# Nanobody mutations at a helix and strand site on a Rhodococcus protein

The site on this target, an unannotated protein from Rhodococcus kroppenstedtii, poses a problem of mixed chemistry. Along a helix and the neighbouring strands, hydrophobic side chains lie among acidic, basic and hydroxyl groups, so covering the surface also means taking water away from polar atoms.

Target sequence: MVEQSASGTFDLGVTERDGVVIVSVFGEVDLVTSHRLAATAIPAAVDAEAGLIIDATEVTFLSSSGLSVLLQAIGAVPAGARSAIVSTHPSVRRVITVSGLDTTIVTTPDVESALRAVRNPR

Starting binder, a nanobody of 120 residues: QVQLQESGGGLVQAGGSLRLSCAASGSNLDINTWDWDRQAPGKQRELVATIDADLNPAYADSVKGRFTISRDNAKNTVYLQMNSLKPEDTAVYYCNAFIKIAKFRYERYWGQGTQVTVSS

Predicted complex (target, then binder):
């Protein structure tokens, strides 16, 4: 008998590097999973005094509800702290571009670039 | 050390009801979200319902209007009220909790699962 303990296609992680909060998102962000994302990402963002990274590298679909949640999390980051989004999947990058989010928040192809952007504002 | 224990599964006729419970062992747990997932034979596990710390629930379309998730924070317990059950609801149901264990560290804990079988 095999125990099933991992979630299916959607998952979340929260960790930090050098004080910067990293929220990792996996799979498809739809109406139901965006609720789970909001419940985690928004409170984590409130505490992100050194910055927030949303690592969407493994996100394969981002709904309008999911985008709304990301905007809420970014808006919750303390004044003076910066945010970045990591994305590589073309459909996710398209949503970010069409929404205009890439004009207000740094988007990067990897976490290391996101860390530099958050920690070294210019 | 945090352990989740489901109860309330069983065999029920179509149209019937069941109430699942899941309790987390431990004190002073900062439980971010409770979820109920299910896995039917030969299918991938799917999210059924979730509830956050502010008691705001969300449901998969397949169960909306029939299932109700609730939580009792004082007891570290989540519930799933399942009404108007259909044979398609037959699955192993898993509770899971996403728990803040440090300022910037969350971990997800899973129960062992409880079988729900809906006969026609």
């Amino acid at each position: 008998m095999v125990e099933q303990s991992a979630s299916g296609t959607f998952d979340l992680g929260v960790t930090e590097r050098d004080g910067v909060v990293i929220v990792s998102v996996f799979g498809e962000v739809d109406l139901v999973t965006s609720h789970r994302l909001a419940a985690t990402a928004i409170p984590a963002a409130v505490d992100a005094e050194a910055g927030l990274i949303i690592d969407a590298t493994e996100v394969t679909f981002l709904s309008s509800s999911g985008l709304s949640v990301l905007l809420q999390a970014i808006g919750a980051v303390p004044a003076g702290a910066r945010s970045a989004i990591v994305s590589t999947h073309p459909s996710v990058r398209r949503v970010i571009t069409v929404s205009g989010l890439d004009t207000t928040i740094v988007t990067t192809p990897d976490v290391e670039s996101a860390l530099r952007a958050v920690r070294n504002p210019r | 050390q945090v352990q989740l224990q489901e109860s309330g599964g069983g065999l029920v006729q179509a149209g019937g009801s069941l109430r699942l419970s899941c309790a987390a062992s431990g004190s002073n747990l900062d439980i971010n979200t409770w979820d109920w997932d299910r896995q039917a034979p030969g299918k991938q596990r799917e999210l059924v319902a979730t509830i956050d710390a502010d008691l705001n629930p969300a449901y998969a379309d397949s169960v909306k209007g029939r299932f109700t998730i609730s939580r009792d924070n004082a007891k570290n317990t989540v519930y799933l009220q399942m009404n108007s059950l259909k044979p398609e609801d037959t699955a192993v149901y898993y509770c899971n909790a996403f728990i803040k264990i440090a300022k910037f560290r969350y971990e997800r804990y899973w129960g062992q699962g409880t079988q729900v079988t809906v006969s026609s």

Numbering is sequential along each chain and follows no antibody scheme. Every structure and outcome here is a computed view of the interface, not a laboratory measurement. Each mutant is made from the best design so far, the incumbent, and compared with it.

Mutant 1 has serine in place of Pro57, a CDR2 residue that only grazes the target's His35. Once this mutation is made, the binder is predicted to grip about as tightly as the starting design, which remains the incumbent. Ser57 makes no lasting contact, suggesting that the interface depends little on the proline ring.

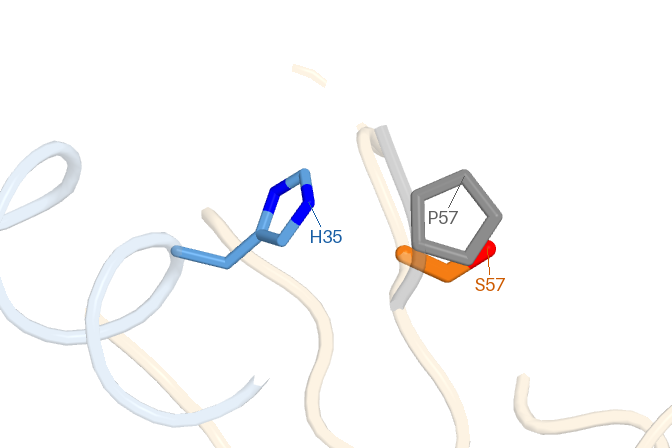
Serine in place of Pro57 near target His35, with the old side chain gray, the new one orange and target residues blue. These views use one predicted model apiece and draw its polar contacts as dashes; the text counts only contacts that most of the models share.

Mutant 2 has asparagine in place of Tyr59 and leucine in place of Phe104. Tyr59, in CDR2, brushes target Val32, while Phe104, in CDR3, rests against target Glu16, Val21 and Asp47. The pair is predicted to reduce affinity and is dropped. No reliable bound arrangement emerges, so contacts cannot explain the loss, and neither mutation can be blamed alone.

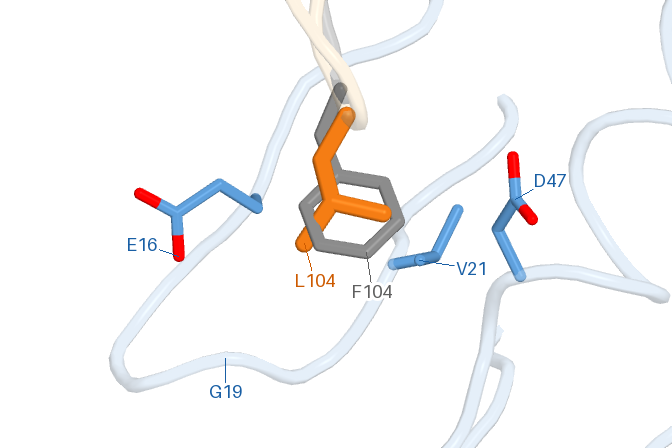
Leucine in place of Phe104, with target Glu16, Gly19, Val21 and Asp47.

Mutant 3 has glycine in place of Arg108, a CDR3 residue whose positive charge lies close to that of target Arg36. Relative to the incumbent, it is predicted to bind far better, and it becomes the new incumbent. Gly108 has no stable contact of its own, but binder Thr33 now packs against Arg36 and hydrogen-bonds to it, and binder Leu47 meets the target's Thr33. Removing the repulsion probably lets the nanobody settle around Arg36.

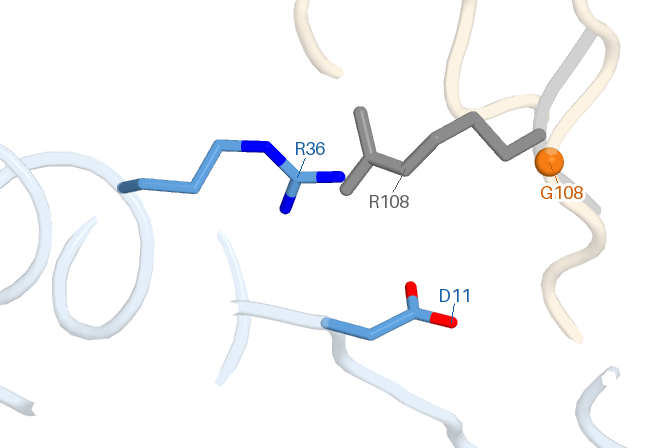
Glycine in place of Arg108, with target Asp11 and Arg36.

Mutant 4 has glutamate in place of Phe98 and isoleucine in place of Phe104, both in CDR3. Phe98 lies against target Leu12, Val14, Arg36 and Thr40. Phe104 touches target Glu16, Val21 and Asp47 and shares a backbone hydrogen bond with Thr15. With both mutations, the modelled complex seems more tightly bound, and both are carried forward. Glu98 forms a salt bridge with Arg36 and a hydrogen bond to Thr40, which loses its bond to binder Asn32. Ile104 keeps the old packing and adds target Gly19, while binder Lys103 pairs with target Glu49. Charge pairing at Arg36 is a plausible cause, though this mutant cannot separate the two mutations.

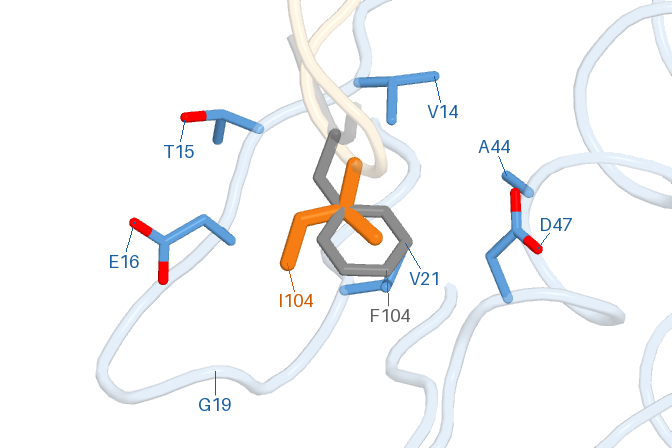
Isoleucine in place of Phe104, with target residues including Thr15, Glu16, Gly19, Val21 and Asp47.

Mutant 5 restores phenylalanine in place of Glu98, the partner of target Arg36 and Thr40. This variant shows much poorer predicted binding, so Glu98 stays. Phe98 touches target Leu12 and Thr40, and binder Asn32 regains its bond to Thr40, but the salt bridge is gone and binder Leu47 and Thr50 come away from Arg36. This isolates the value of the glutamate, whose carboxylate apparently suits the arginine and threonine better than a nonpolar ring does.

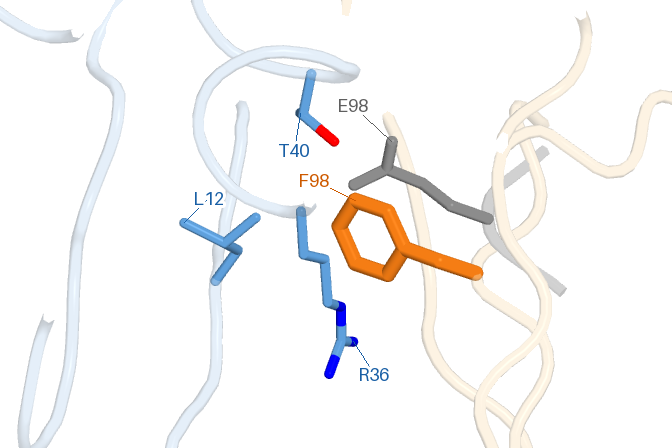
Phenylalanine in place of Glu98, with target Leu12, Arg36 and Thr40.

Mutant 6 has asparagine in place of Asp52, a CDR2 residue in marginal contact with target Ala39. With this mutation, the binder is expected to grip far more loosely than the incumbent, which is retained. Asn52 is just as marginal, yet the nanobody shifts on the target and its Thr33 loses the hydrogen bond to target Arg36. Direct contacts do not explain so large an effect. The aspartate may help position the neighbouring loop.

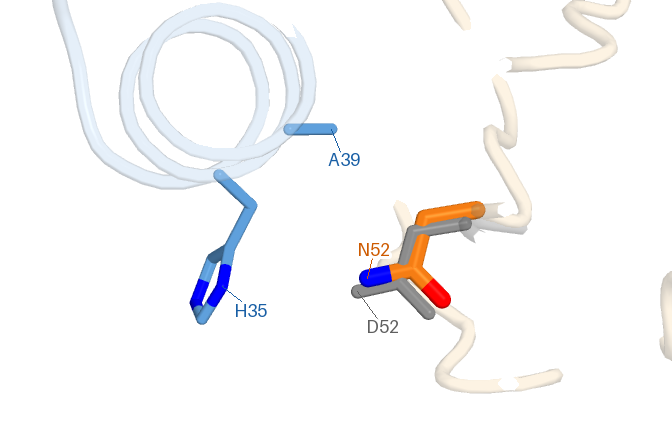
Asparagine in place of Asp52, with target His35 and Ala39.

Mutant 7 has leucine in place of the binder's Thr33, which sits in CDR1, hydrogen-bonds to target Arg36 and packs against both it and Ala39. The mutation is computed to be strongly affinity-reducing and is discarded. The nanobody cannot be placed with confidence. Leucine lacks the hydroxyl and is bulkier, so a lost bond, crowding or both may be responsible.

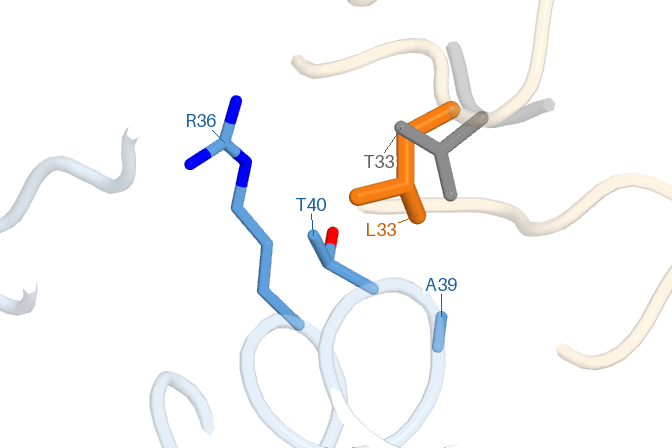
Leucine in place of binder Thr33, with target Arg36, Ala39 and Thr40.

Mutant 8 has leucine in place of Glu98 and phenylalanine in place of Ile104. Glu98 bonds to target Arg36 and Thr40, and Ile104 covers target Glu16, Gly19, Val21 and Asp47. Relative to the incumbent, the pair is predicted to bind far worse and is not kept. Leu98 merely touches Thr40, Phe104 misses Gly19, and the salt bridges from binder Lys100 and Lys103 to target Asp47 and Glu49 disappear. Losing the carboxylate is a likely cause, given mutant 5, but Phe104 may contribute.

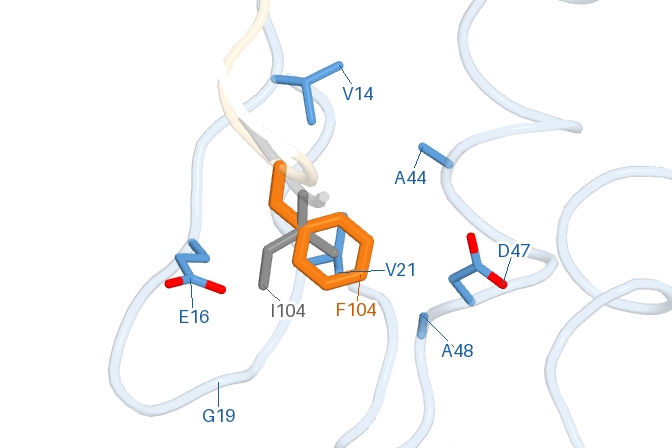
Phenylalanine in place of Ile104, with target residues including Glu16, Gly19, Val21 and Asp47.

Mutant 9 has tryptophan in place of Thr50 and tyrosine in place of Lys103. Thr50, in CDR2, leans on target Arg36, while Lys103, in CDR3, touches target Asp47 and pairs with Glu49. With these mutations, the modelled complex seems far more loosely bound, and the incumbent stands. There is no dependable structure to read. Tryptophan may crowd Arg36, and tyrosine cannot form a salt bridge, but their effects are not separable.

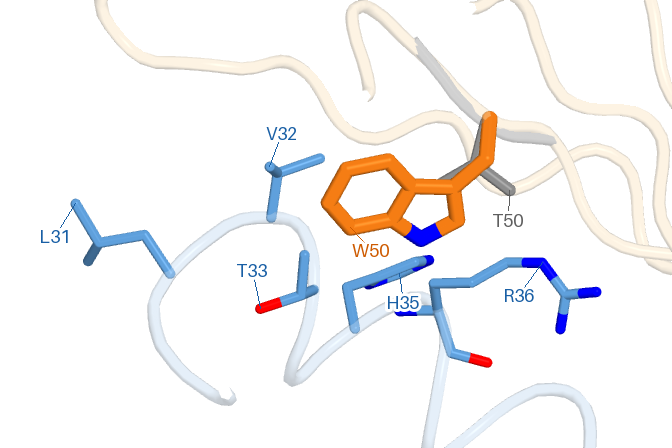
Tryptophan in place of Thr50, overlaid on the incumbent's pose, with target Leu31, Val32, Thr33, His35 and Arg36.

Mutant 10 has proline in place of Asp52, which scarcely reaches target Ala39. The variant shows poorer predicted binding and is set aside. Pro52 does pack against Ala39, and the backbone of binder Asn56 gains a hydrogen bond to target His35, but binder Thr33 again loses its bond to target Arg36. Both replacements for Asp52 remove a negative charge and break this bond, which suggests an indirect supporting role for the aspartate.

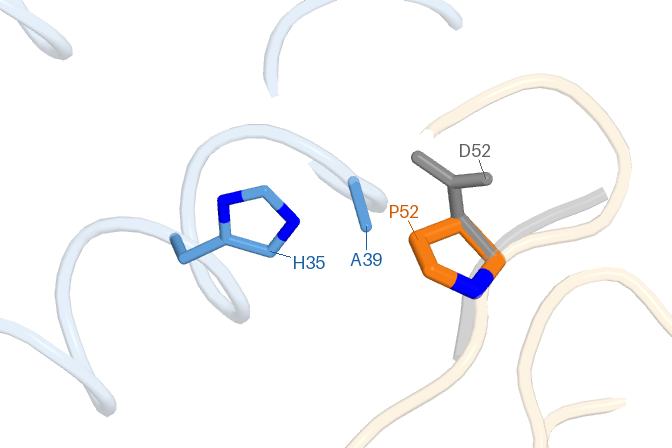
Proline in place of Asp52, with target His35 and Ala39.

Mutant 11 has phenylalanine in place of Glu98 and arginine in place of Gly108, both returns to starting residues. Glu98 engages target Arg36 and Thr40, whereas Gly108 has no regular partner. Once both mutations are made, the binder is predicted to grip far more loosely, and neither is adopted. Its placement is uncertain, but trading an acid for a base near Arg36 probably turns attraction into repulsion.

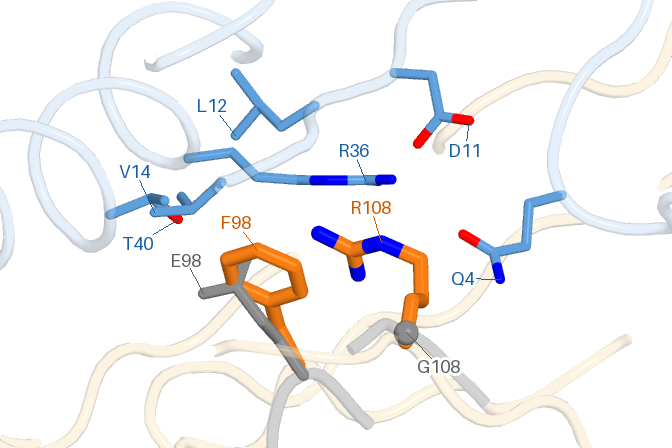
Phenylalanine in place of Glu98 and arginine in place of Gly108, with target residues including Asp11, Leu12, Arg36 and Thr40.

Mutant 12 has valine in place of Tyr106, a CDR3 residue that lies across target Val14 and Thr40 and bonds to Val14 backbone to backbone. The prediction marks the mutation as sharply affinity-reducing, so tyrosine stays. No well-defined complex results. Valine is probably too short to span the gap between the target's strand and helix.

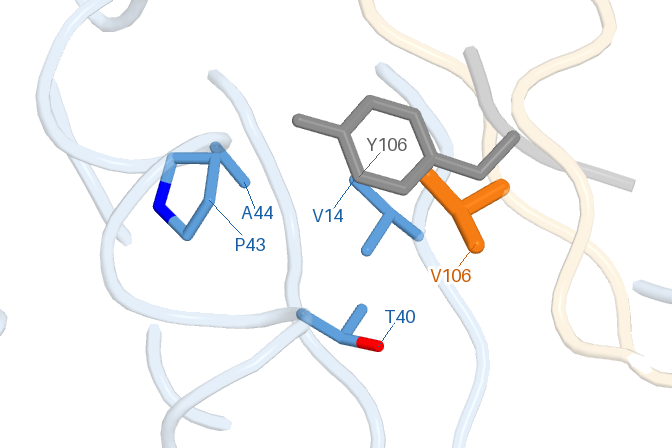
Valine in place of Tyr106, with target Val14, Thr40, Pro43 and Ala44.

Mutant 13 has histidine in place of Ile104, which sits against target Glu16, Gly19, Val21 and Asp47. It is expected to bind better than the incumbent and replaces it. His104 still packs against Glu16, Val21 and Asp47, and it adds hydrogen bonds to Glu16 and the backbone of Asp47. A polar ring seems to suit a patch where acids flank a valine, because it can both cover the surface and bond to its edges.

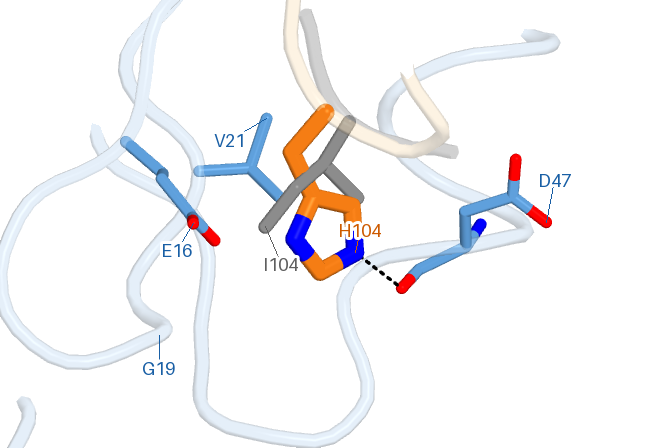
Histidine in place of Ile104, with target Glu16, Gly19, Val21 and Asp47.

Mutant 14 has phenylalanine in place of His104, which touches target Val21 and hydrogen-bonds to Glu16 and Asp47. With this mutation, the computed complex seems more loosely bound, and histidine is kept. Phe104 touches the same residues without the hydrogen bonds, and binder Lys100 and Lys103 lose their salt bridges. The advantage of histidine therefore appears to come from its ring nitrogens more than from its flat shape.

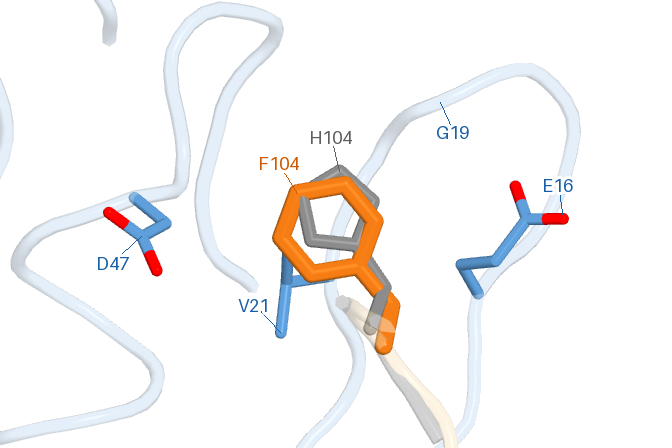
Phenylalanine in place of His104, with target Glu16, Gly19, Val21 and Asp47.

Mutant 15 has tryptophan in place of Tyr106, which in this incumbent contacts target Val14, Thr40 and Ala44 and hydrogen-bonds to the backbones of Val14 and Ala44. The variant shows essentially unchanged predicted binding, so the incumbent holds. Trp106 keeps the packing and the Val14 bond and reaches target Pro43. It gives up the Ala44 bond, and the binder also loses the Lys100 and Lys103 salt bridges and the bond from His104 to target Glu16. Broader packing may offset these losses.

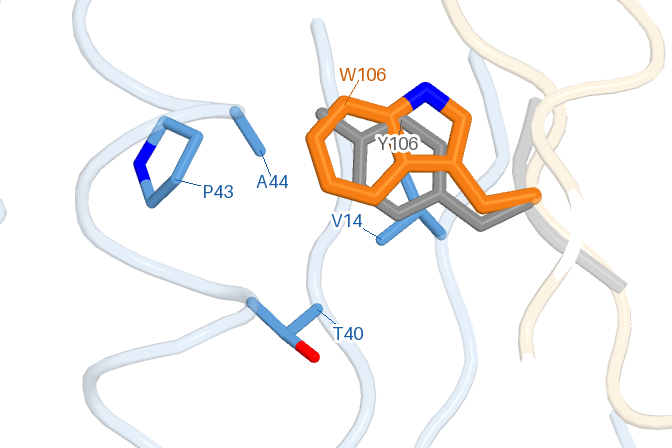
Tryptophan in place of Tyr106, with target Val14, Thr40, Pro43 and Ala44.

Mutant 16 has histidine in place of Tyr106, the ring spanning target Val14, Thr40 and Ala44. The mutation is predicted to be affinity-reducing and is dropped. His106 keeps only the packing and backbone bond with Val14, and binder His104 loses its hydrogen bonds to the target. Taken with valine and tryptophan, this suggests that the position needs a ring large enough to reach the helix.

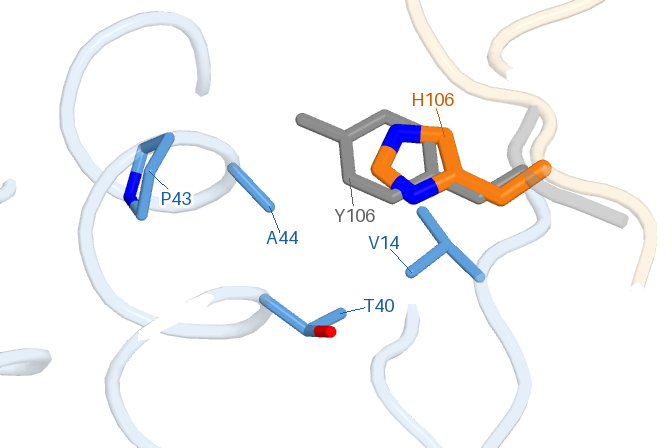
Histidine in place of Tyr106, with target Val14, Thr40, Pro43 and Ala44.

Mutant 17 has isoleucine in place of Arg105, a CDR3 residue that skims target Val14. Relative to the incumbent, it is predicted to bind about the same and is not carried forward. Ile105 makes only glancing contact with target Val14 and Thr15, so this side chain probably contributes little.

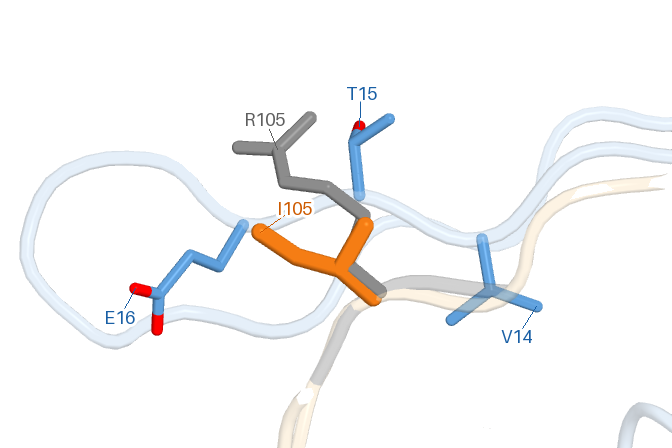
Isoleucine in place of Arg105, with target Val14, Thr15 and Glu16.

The best design overall is mutant 13, with glutamate in place of Phe98, histidine in place of Phe104 and glycine in place of Arg108. It is predicted to bind far better than the starting design, and its interface is modelled with confidence.

Final sequence: QVQLQESGGGLVQAGGSLRLSCAASGSNLDINTWDWDRQAPGKQRELVATIDADLNPAYADSVKGRFTISRDNAKNTVYLQMNSLKPEDTAVYYCNAEIKIAKHRYEGYWGQGTQVTVSS

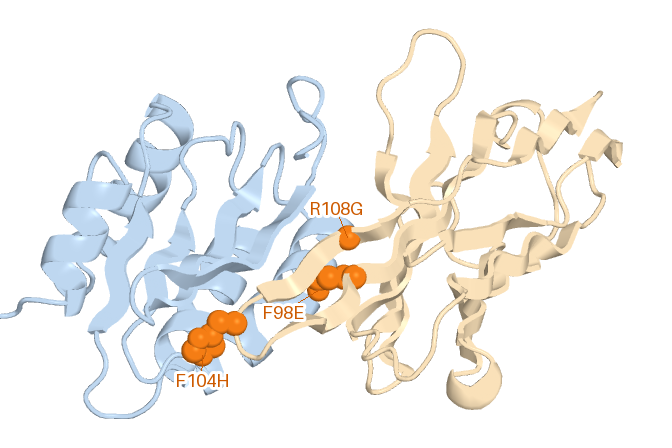
The whole final complex, with the target pale blue, the binder pale orange and side chains that differ from the start as orange spheres.

The predictions favor a binder organized around the target's Arg36. Acidic side chains at binder positions 35 and 98 pair with it, Thr33 supplies a hydrogen bond, and Leu47 and Thr50 pack alongside. Glycine at 108 avoids a competing positive charge, and aspartate is preferred at 52 despite its slight contact. Further along CDR3, the predictions favor a large aromatic residue at 106, tyrosine or tryptophan, to bridge strand and helix, and a hydrogen-bonding histidine at 104. Binder Lys100 and Lys103 complement target Asp47 and Glu49, although their individual worth is untested, while positions 57 and 105 tolerate the replacements tried.

The predictions argue against a positive charge at 108, a nonpolar residue at 98, a purely hydrophobic one at 104 and a smaller side chain at 106. Added bulk at 33 also looks unfavorable, as it may be at 50.